Side-chain mutations in a minibinder against a pentapeptide repeat protein from Listeria monocytogenes

A binder at this site must satisfy the backbone hydrogen bonds of an exposed strand edge, cover the nonpolar side chains beside it, and accommodate the charged loops on either flank. The target is a pentapeptide repeat-containing protein from Listeria monocytogenes, possibly a single domain of it, and the binder has 63 residues. All structures are computed, and each effect comes from comparing predicted interfaces, with nothing measured.

Target sequence: MSNANLSNANLSNANLSIANLSIADLSNANLSITDLSNANLYNANLRGTDLSDANLNWVNWQHVEGLTVICVQVDTTRKNNQITYIKELDIWITGCFQGTLDELKASVEQTH

Starting binder sequence: MERRFRVLVRAEDGEEIFFNVTVIKDGPIDEEVFRTDAEEIIRMQMEELGKEAKSFEFFEVLD

Co-folded model of the target and the binder:
């Protein structure tokens, strides 16, 4: 699937867990309700892509196009806490968690 | 477009902690695009460490 042309594809409800979609053209694709957990989206084109209700845990977002991604990692822990924020979806992701900011805060407080 | 930063955060207790911030966006990445979000994320991670962030310094990583 890497380097695939999937522009305008309808992949709603697909299971693409662990898929290699690096360098894929997914522009204007429907990926709603798709399982993309552990998928590699390195340098994928996601412009206009519908990702509503997709599972995005553990995704590689490096160099993606079409989304604003902010990834923050603390530089001092052996078990790195990385939080990824996807601005257009208003979703915070910490590996096994995905949700709104309020849900993330509640999740962190419970695991203390 | 991608910009990467090392962020020096000084806690209220005087400890200095570094964070790595990566911002990916189509088009120009001005500070207003990411700074508030990055600082909020960093404050949450500092809170997990039992620390309160006092100041942030962003140093862009080139190469």
């Amino acid at each position: 699937m890497s380097n695939a042309n999937l522009s305008n594809a309808n992949l709603s409800n697909a299971n693409l867990s662990i898929a290699n979609l690096s360098i894929a053209d997914l522009s204007n694709a429907n990926l709603s309700i798709t399982d993309l957990s552990n998928a590699n989206l390195y340098n994928a084109n996601l412009r206009g892509t519908d990702l509503s209700d997709a599972n995005l845990n553990w995704v590689n977002w490096q160099h993606v196009e079409g989304l604003t991604v902010i990834c923050v990692q603390v530089d001092t822990t052996r078990k790195n806490n990385q939080i990824t924020y996807i601005k257009e979806l208003d979703i915070w992701i910490t590996g096994c968690f995905q949700g709104t900011l309020d849900e993330l805060k509640a999740s962190v407080e419970q695991t203390h | 477009m991608e910009r990467r930063f090392r962020v020096l955060v000084r806690a209220e207790d005087g400890e200095e902690i570094f964070f790595n911030v990566t911002v990916i966006k189509d088009g120009p990445i001005d500070e207003e695009v990411f700074r508030t979000d990055a600082e909020e994320i960093i404050r949450m991670q500092m809170e997990e460490l039992g620390k309160e962030a006092k100041s942030f310094e962003f140093f862009e990583v080139l190469d």

The binder's second strand pairs with the target's backbone from Val69 to Asp75, while its helix lies across neighboring strands and a target helix. Each variant is built on, and compared with, the parent sequence, meaning the best design so far.

Glu2Gln alters a residue in the binder's first strand that hydrogen-bonds to target His63. The result is a predicted gain. Gln2 rests against His63 and bonds to its backbone, probably because an amide can donate a hydrogen bond where a carboxylate cannot. The mutation enters the parent sequence.

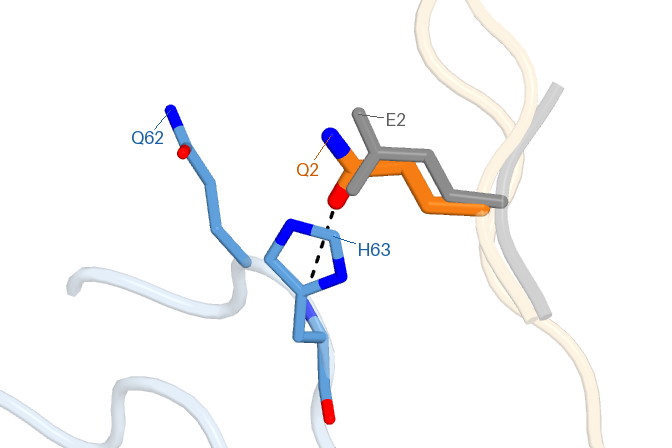
Glu2Gln near target Gln62 and His63, with the old side chain gray, the new one orange and target residues blue. Only one of the repeated predictions is pictured each time, with dashes for its possible hydrogen bonds; some don't hold up in repeat predictions, and the text doesn't count them.

Asp37Trp and Glu47Gln both lie in the binder's helix, where Asp37 touches target Ile70 and Glu47 has no steady partner. The prediction is about level, so the parent sequence stays. Trp37 spreads over target Ile70, Tyr85 and Lys87 to no evident advantage, and Gln47 remains unengaged.

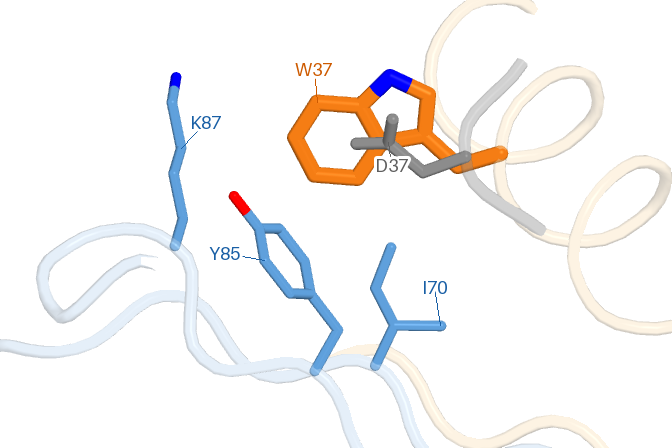
Asp37Trp with target Ile70, Tyr85 and Lys87.

Gln45Leu replaces a helix residue that bonds to the backbone of target Asn81 and leans on Ile83. Predicted binding hardly moves, and the mutation is set aside. Leu45 contacts target Val72, Asn81, Gln82 and Ile83, so added nonpolar contact may just offset the lost hydrogen bond.

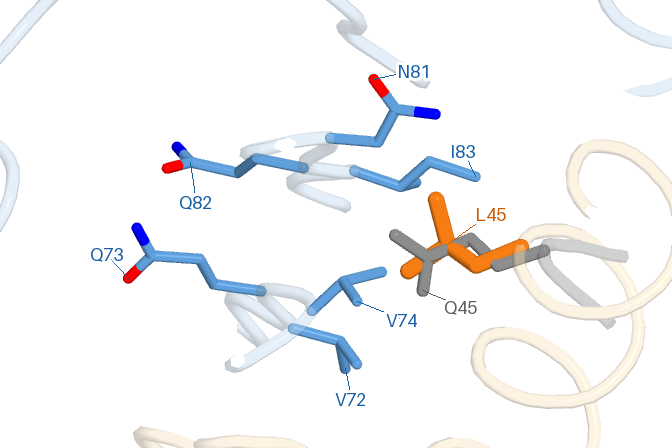
Gln45Leu with target Val72, Asn81, Gln82 and Ile83.

Gln45Leu is next combined with Glu12Val, in a loop with no steady target contact, and Phe18Trp, whose backbone pairs with target Asp75. This variant scores alongside the parent sequence and is not kept. Leu45 sits as before, Val12 finds no partner, and Trp18 adds contact with Asp75.

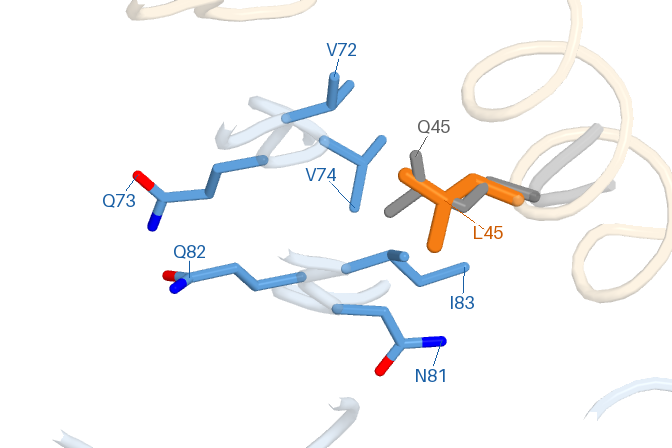
Gln45Leu, in the triple variant, with target Val72, Asn81, Gln82 and Ile83.

Ile17Asn, Phe18Lys and Ala38Phe change, respectively, a residue grazing target Val74, the backbone partner of Asp75, and a helix residue just reaching Ile70 and Val72. The model finds little difference, and none is retained. Asn17 has no steady contact and Phe38 meets target Ile70. Lys18 keeps the backbone bond but forms no salt bridge with Asp75.

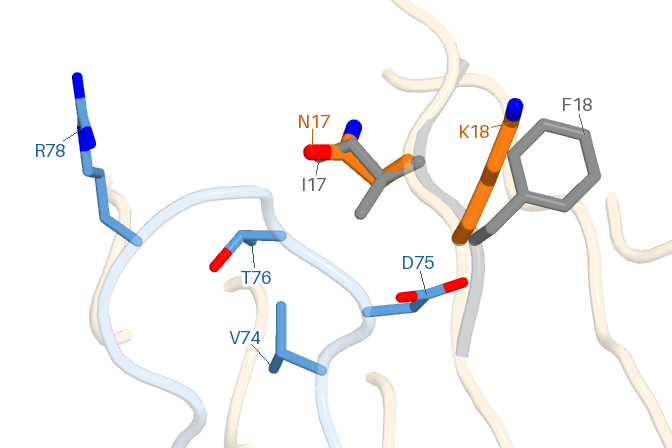
Phe18Lys and Ile17Asn near target Val74, Asp75, Thr76 and Arg78.

Glu40Gln, Glu47Leu and Glu48Gln remove three charges from the binder's helix. Glu40 only brushes target Trp92 and Leu101, Glu47 has no steady contact, and Glu48 bonds to Asn81. The variant comes out ahead in the prediction, and all three are carried forward. Gln40 lies on target Trp92, Leu47 and Gln48 reach Val108, and binder Met44 adds contacts with Lys105 and Val108. Neutral side chains are plausibly easier to bury against this largely nonpolar surface, though no single mutation can be credited.

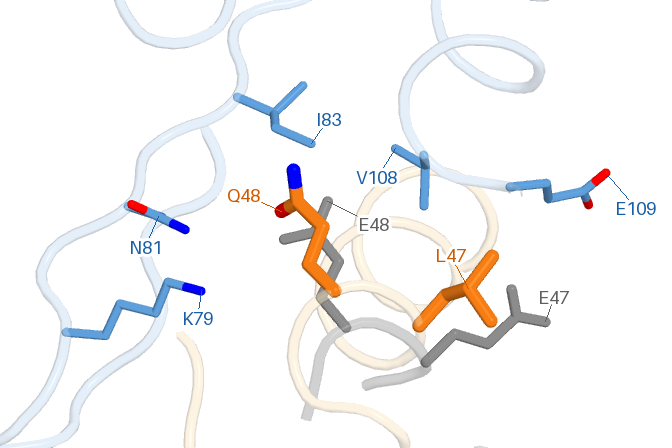
Glu48Gln and Glu47Leu near target Lys79, Asn81, Ile83, Val108 and Glu109.

Asn20Asp affects the backbone partner of target Gln73, and Gln45Trp a residue that now touches Val72 and Ile83 and bonds to the backbones of Val72 and Asn81. The pair is predicted to impair binding and is dropped. Asp20 brings a negative charge close to target Asp75, while Trp45 gives up Val72 for Val74. Repulsion, bulk or both could be responsible.

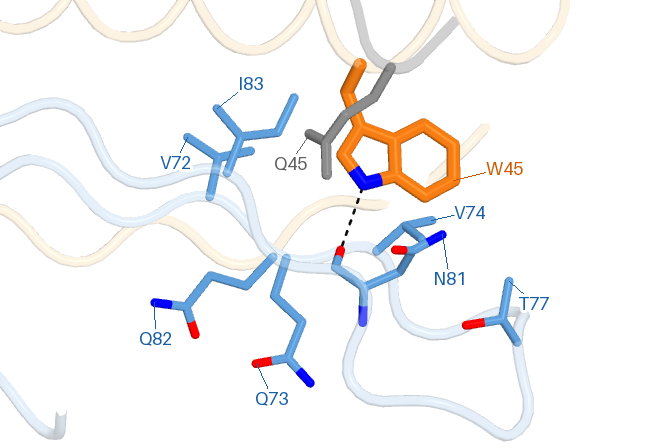
Gln45Trp with target Val72, Val74, Asn81 and Ile83.

Ile24Ala, Lys25Leu and Gln40Phe come together. Binder Ile24 nestles among target Trp61, His63, Val64 and Val69, Lys25 rests on Thr68, and Gln40 on Trp92. A large predicted loss rules the variant out. Leu25 and Phe40 preserve their contacts, and Phe40 adds target Leu101, but Ala24 retains only its backbone bond to Val69. The vacated pocket is the likeliest cause, although it is not tested separately.

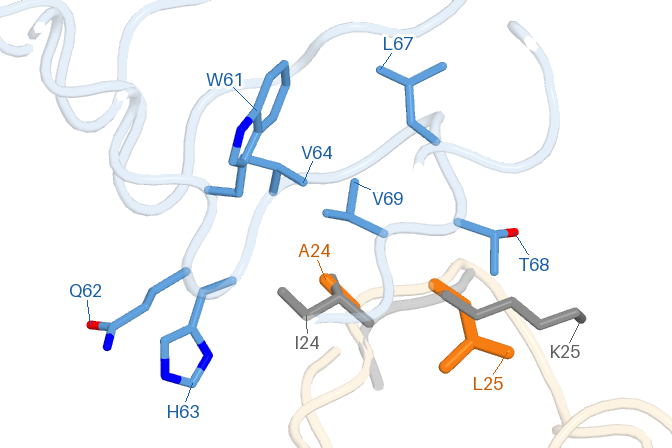
Ile24Ala and Lys25Leu near target Trp61, His63, Val64, Thr68 and Val69.

Ile24Leu alone places an isomer in the same pocket. It scores far below the parent sequence and is discarded. Leu24 still touches target Trp61 and Val69 but not His63 or Val64, and binder Gln2 also loses its hold on His63. Since size and polarity are conserved, shape appears to matter here.

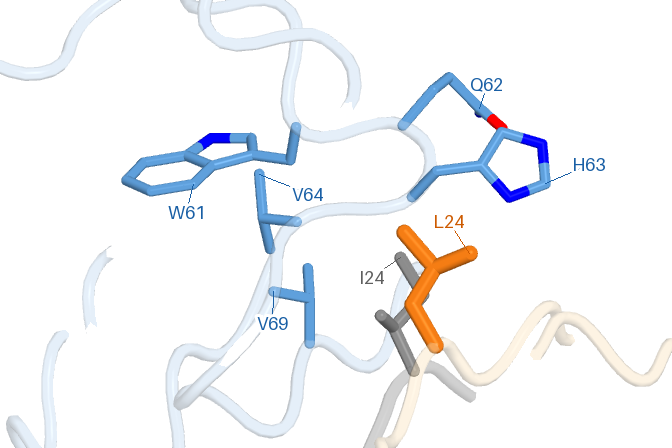
Ile24Leu with target Trp61, His63, Val64 and Val69.

Phe18Trp, now by itself, enlarges the residue paired with target Asp75. The predicted effect is negligible, and Phe18 stays. Trp18 makes the same backbone bond, which requires no particular ring.

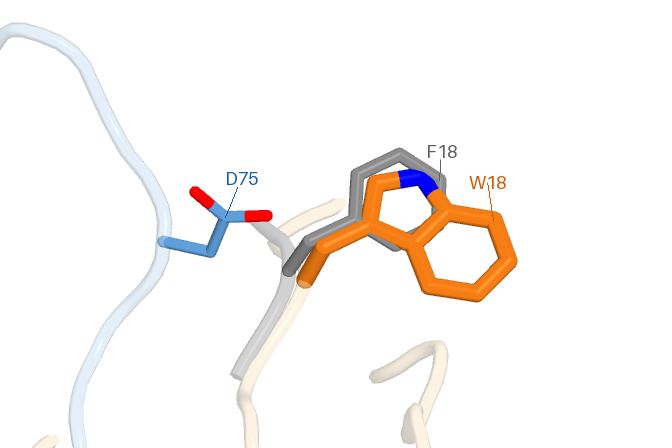
Phe18Trp beside target Asp75.

Ile24Phe changes the pocket residue, while Leu47Arg changes one that covers target Val108. By the model, this variant is much less likely to bind, and it is not kept. Phe24 contacts target Gln62, Val69 and Cys71, leaving Trp61, His63 and Val64, and Arg47 of the binder has no steady partner. Binder Asp26 also loses its bond to target Gly66 and sits near the like-charged Glu65. Either mutation may contribute.

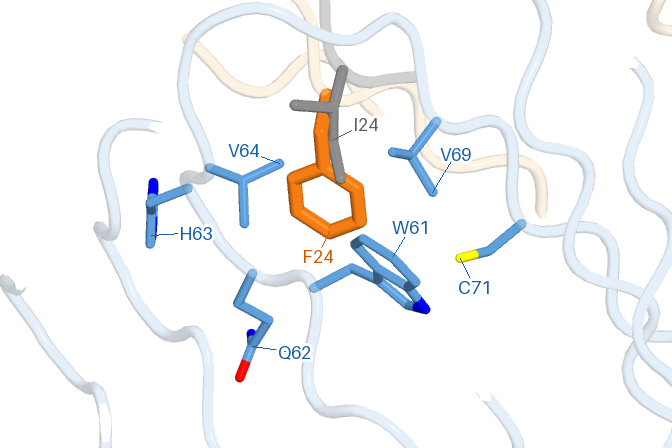
Ile24Phe with target Trp61, Gln62, His63, Val64, Val69 and Cys71.

Asp26Asn neutralizes a loop residue that forms a salt bridge with target Arg47, touches Glu65 and bonds to the backbone of Gly66. It comes out behind in the prediction, so Asp26 is retained. Asn26 keeps only the Glu65 contact. The two side chains are similar in shape, which points to the lost charge.

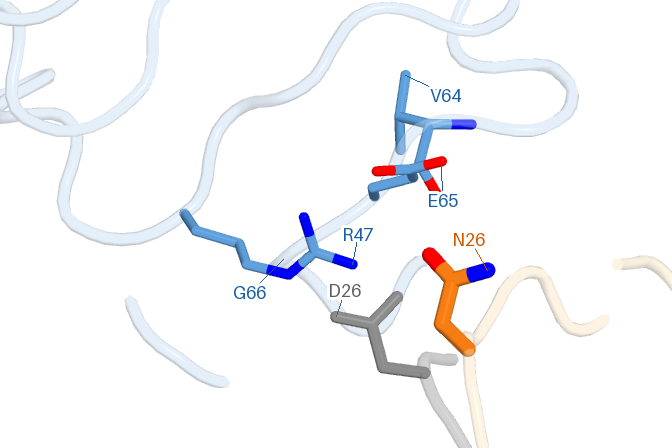
Asp26Asn near target Arg47, Val64, Glu65 and Gly66.

Ile24Trp and Lys25Arg alter the pocket residue and its neighbor on target Thr68. Predicted binding is about the same, and the parent sequence stands. Trp24 spans target Trp61, Gln62, His63, Val69 and Cys71, and Arg25 adds a hydrogen bond to Thr68. Unlike leucine and phenylalanine, tryptophan keeps the His63 contact, although Arg25 could also be compensating.

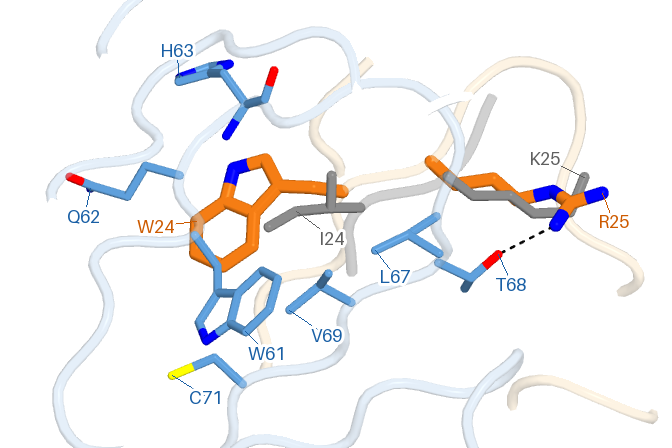
Ile24Trp and Lys25Arg near target Trp61, Gln62, His63, Thr68, Val69 and Cys71.

Ile24Val shortens the pocket side chain by one carbon. The variant ties approximately with the parent sequence in the model and is not adopted. Val24 loses side-chain contact with target Trp61 and Val69 but holds His63 and Val64. Every tolerated residue here reaches His63, which may explain the pattern better than size. That contact is not the whole story, since Ile24 loses it without penalty in the Asp37Trp variant and with Gln45Leu alone.

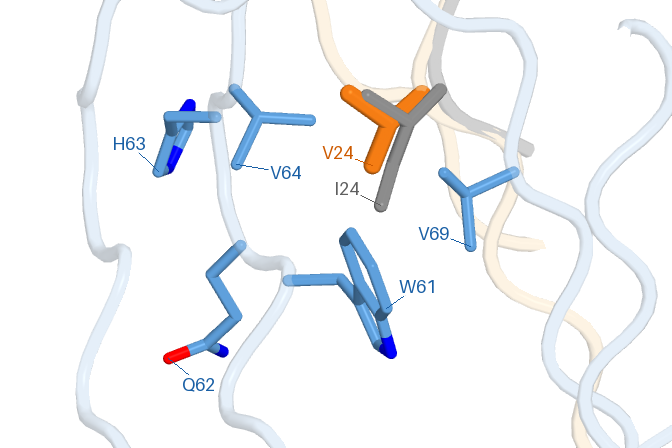
Ile24Val with target Trp61, His63, Val64 and Val69.

Val23Ala and Gln40Ala trim a strand residue that skims target Val69 and Ile70 and a helix residue on Trp92. This gives a predicted loss, and neither is kept. Ala23 only grazes Val69, Ala40 has no steady contact, and binder Met44 shifts from target Lys105 and Val108 toward Trp92. Thinner coverage is a plausible cause, but the two effects cannot be separated.

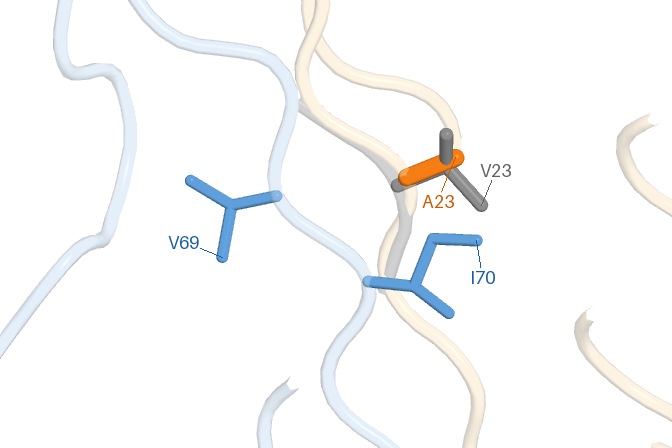
Val23Ala near target Val69 and Ile70.

Val21Gly removes a strand side chain resting on target Val72, and Gln45Leu replaces the amide bonded to the backbones of Val72 and Asn81. Together they are predicted to improve binding, and both join the parent sequence. Gly21 scarcely meets the target, but binder Phe5 now reaches Ile70 and Val72, and Leu45 covers Val72, Asn81, Gln82 and Ile83. Glycine may make room for this repacking. Gln45Leu alone was neutral in an earlier parent sequence, so the gain may depend on Gly21, on the intervening helix mutations, or on both.

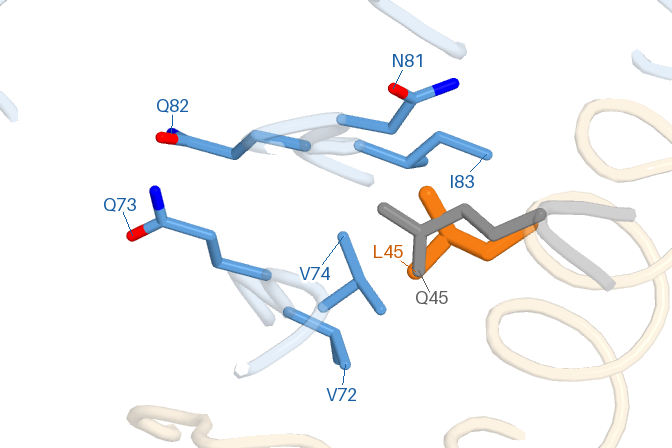
Gln45Leu, in the variant with Val21Gly, beside target Val72, Asn81, Gln82 and Ile83.

Gln2Glu, Asn20Pro and Asp26Asn change the binder's partners for target His63, for Gln73 and Asp75, and for Arg47, respectively. The variant falls far behind in the prediction and is dropped. Glu2 bonds to His63 but no longer to its backbone, and Asn26 forfeits the salt bridge; both residues were already disfavored singly. Pro20 keeps a backbone bond with Gln73 but loses the bond to Asp75. Lacking a backbone NH, proline probably also suits this paired strand poorly.

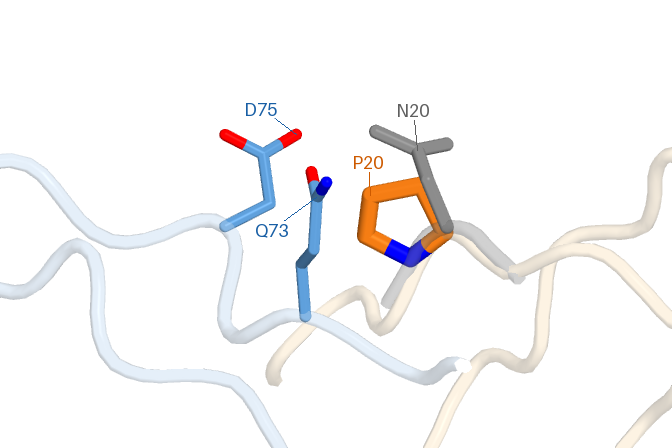
Asn20Pro with target Gln73 and Asp75.

Leu45Met and Leu47Pro replace the helix leucines that lie on the target's Val72 and Ile83 patch and on Val108. The model rates binding as less likely, so both leucines stay. Met45 keeps its predecessor's contacts and adds target Gln73, whereas Pro47 loses Val108 and binder Gln48 loses a bond to Thr94. Distortion of the helix by proline is a reasonable, unproven explanation.

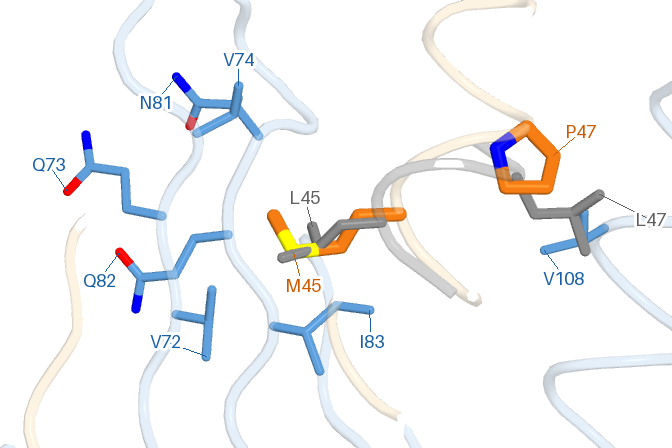
Leu45Met and Leu47Pro near target Val72, Gln73, Asn81, Ile83 and Val108.

Phe18Ala removes a ring that now leans on target Asp75. No clear change is predicted, and the parent sequence is unaltered. Ala18 preserves the backbone bond, as tryptophan and lysine did, suggesting that this position contributes mainly through its main chain.

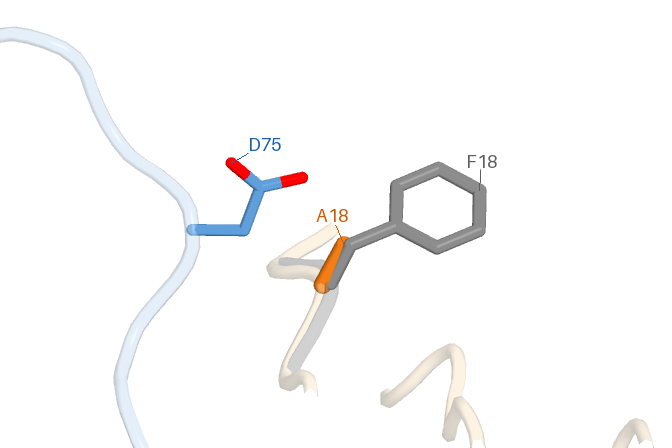
Phe18Ala beside target Asp75.

The best design overall is the Val21Gly and Gln45Leu variant, which also carries Glu2Gln, Glu40Gln, Glu47Leu and Glu48Gln. It scores far above the starting binder, with a confidently predicted interface.

Final binder sequence: MQRRFRVLVRAEDGEEIFFNGTVIKDGPIDEEVFRTDAEQIIRMLMLQLGKEAKSFEFFEVLD

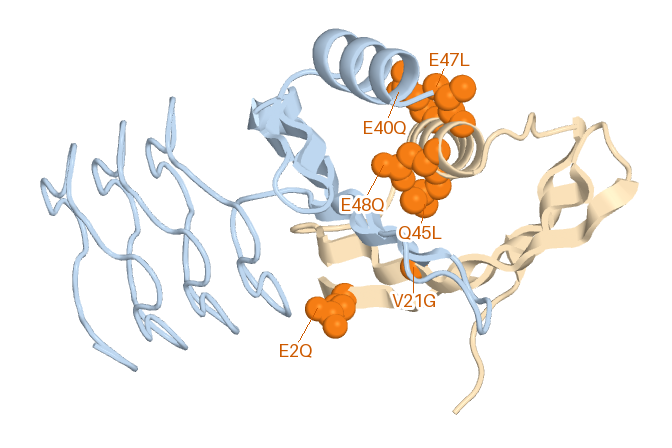
The final complex, with the target pale blue, the binder pale orange and side chains that differ from the start as orange spheres.

The predictions favor a binder whose strand pairs through positions 18, 20, 22 and 24 with target Asp75, Gln73, Cys71 and Val69. The side chain at 18 can vary, while 20 is best left as asparagine. Position 24 prefers a nonpolar shape that reaches target His63: isoleucine or valine, or tryptophan when accompanied by Arg25. Glutamine at 2 suits the same histidine, and aspartate at 26 complements target Arg47. Along the helix, the model favors neutral residues as a set, with Gln40 on target Trp92 and Leu47 and Gln48 on Val108, and it favors Leu45 on Val72 and Ile83 in combination with Gly21. Leucine at 24 and asparagine at 26 are disfavored on their own. Evidence from combined mutations also argues against alanine or phenylalanine at 24, aspartate at 20, tryptophan at 45, arginine at 47, alanine at 23 and 40, and proline in the paired strand or the helix.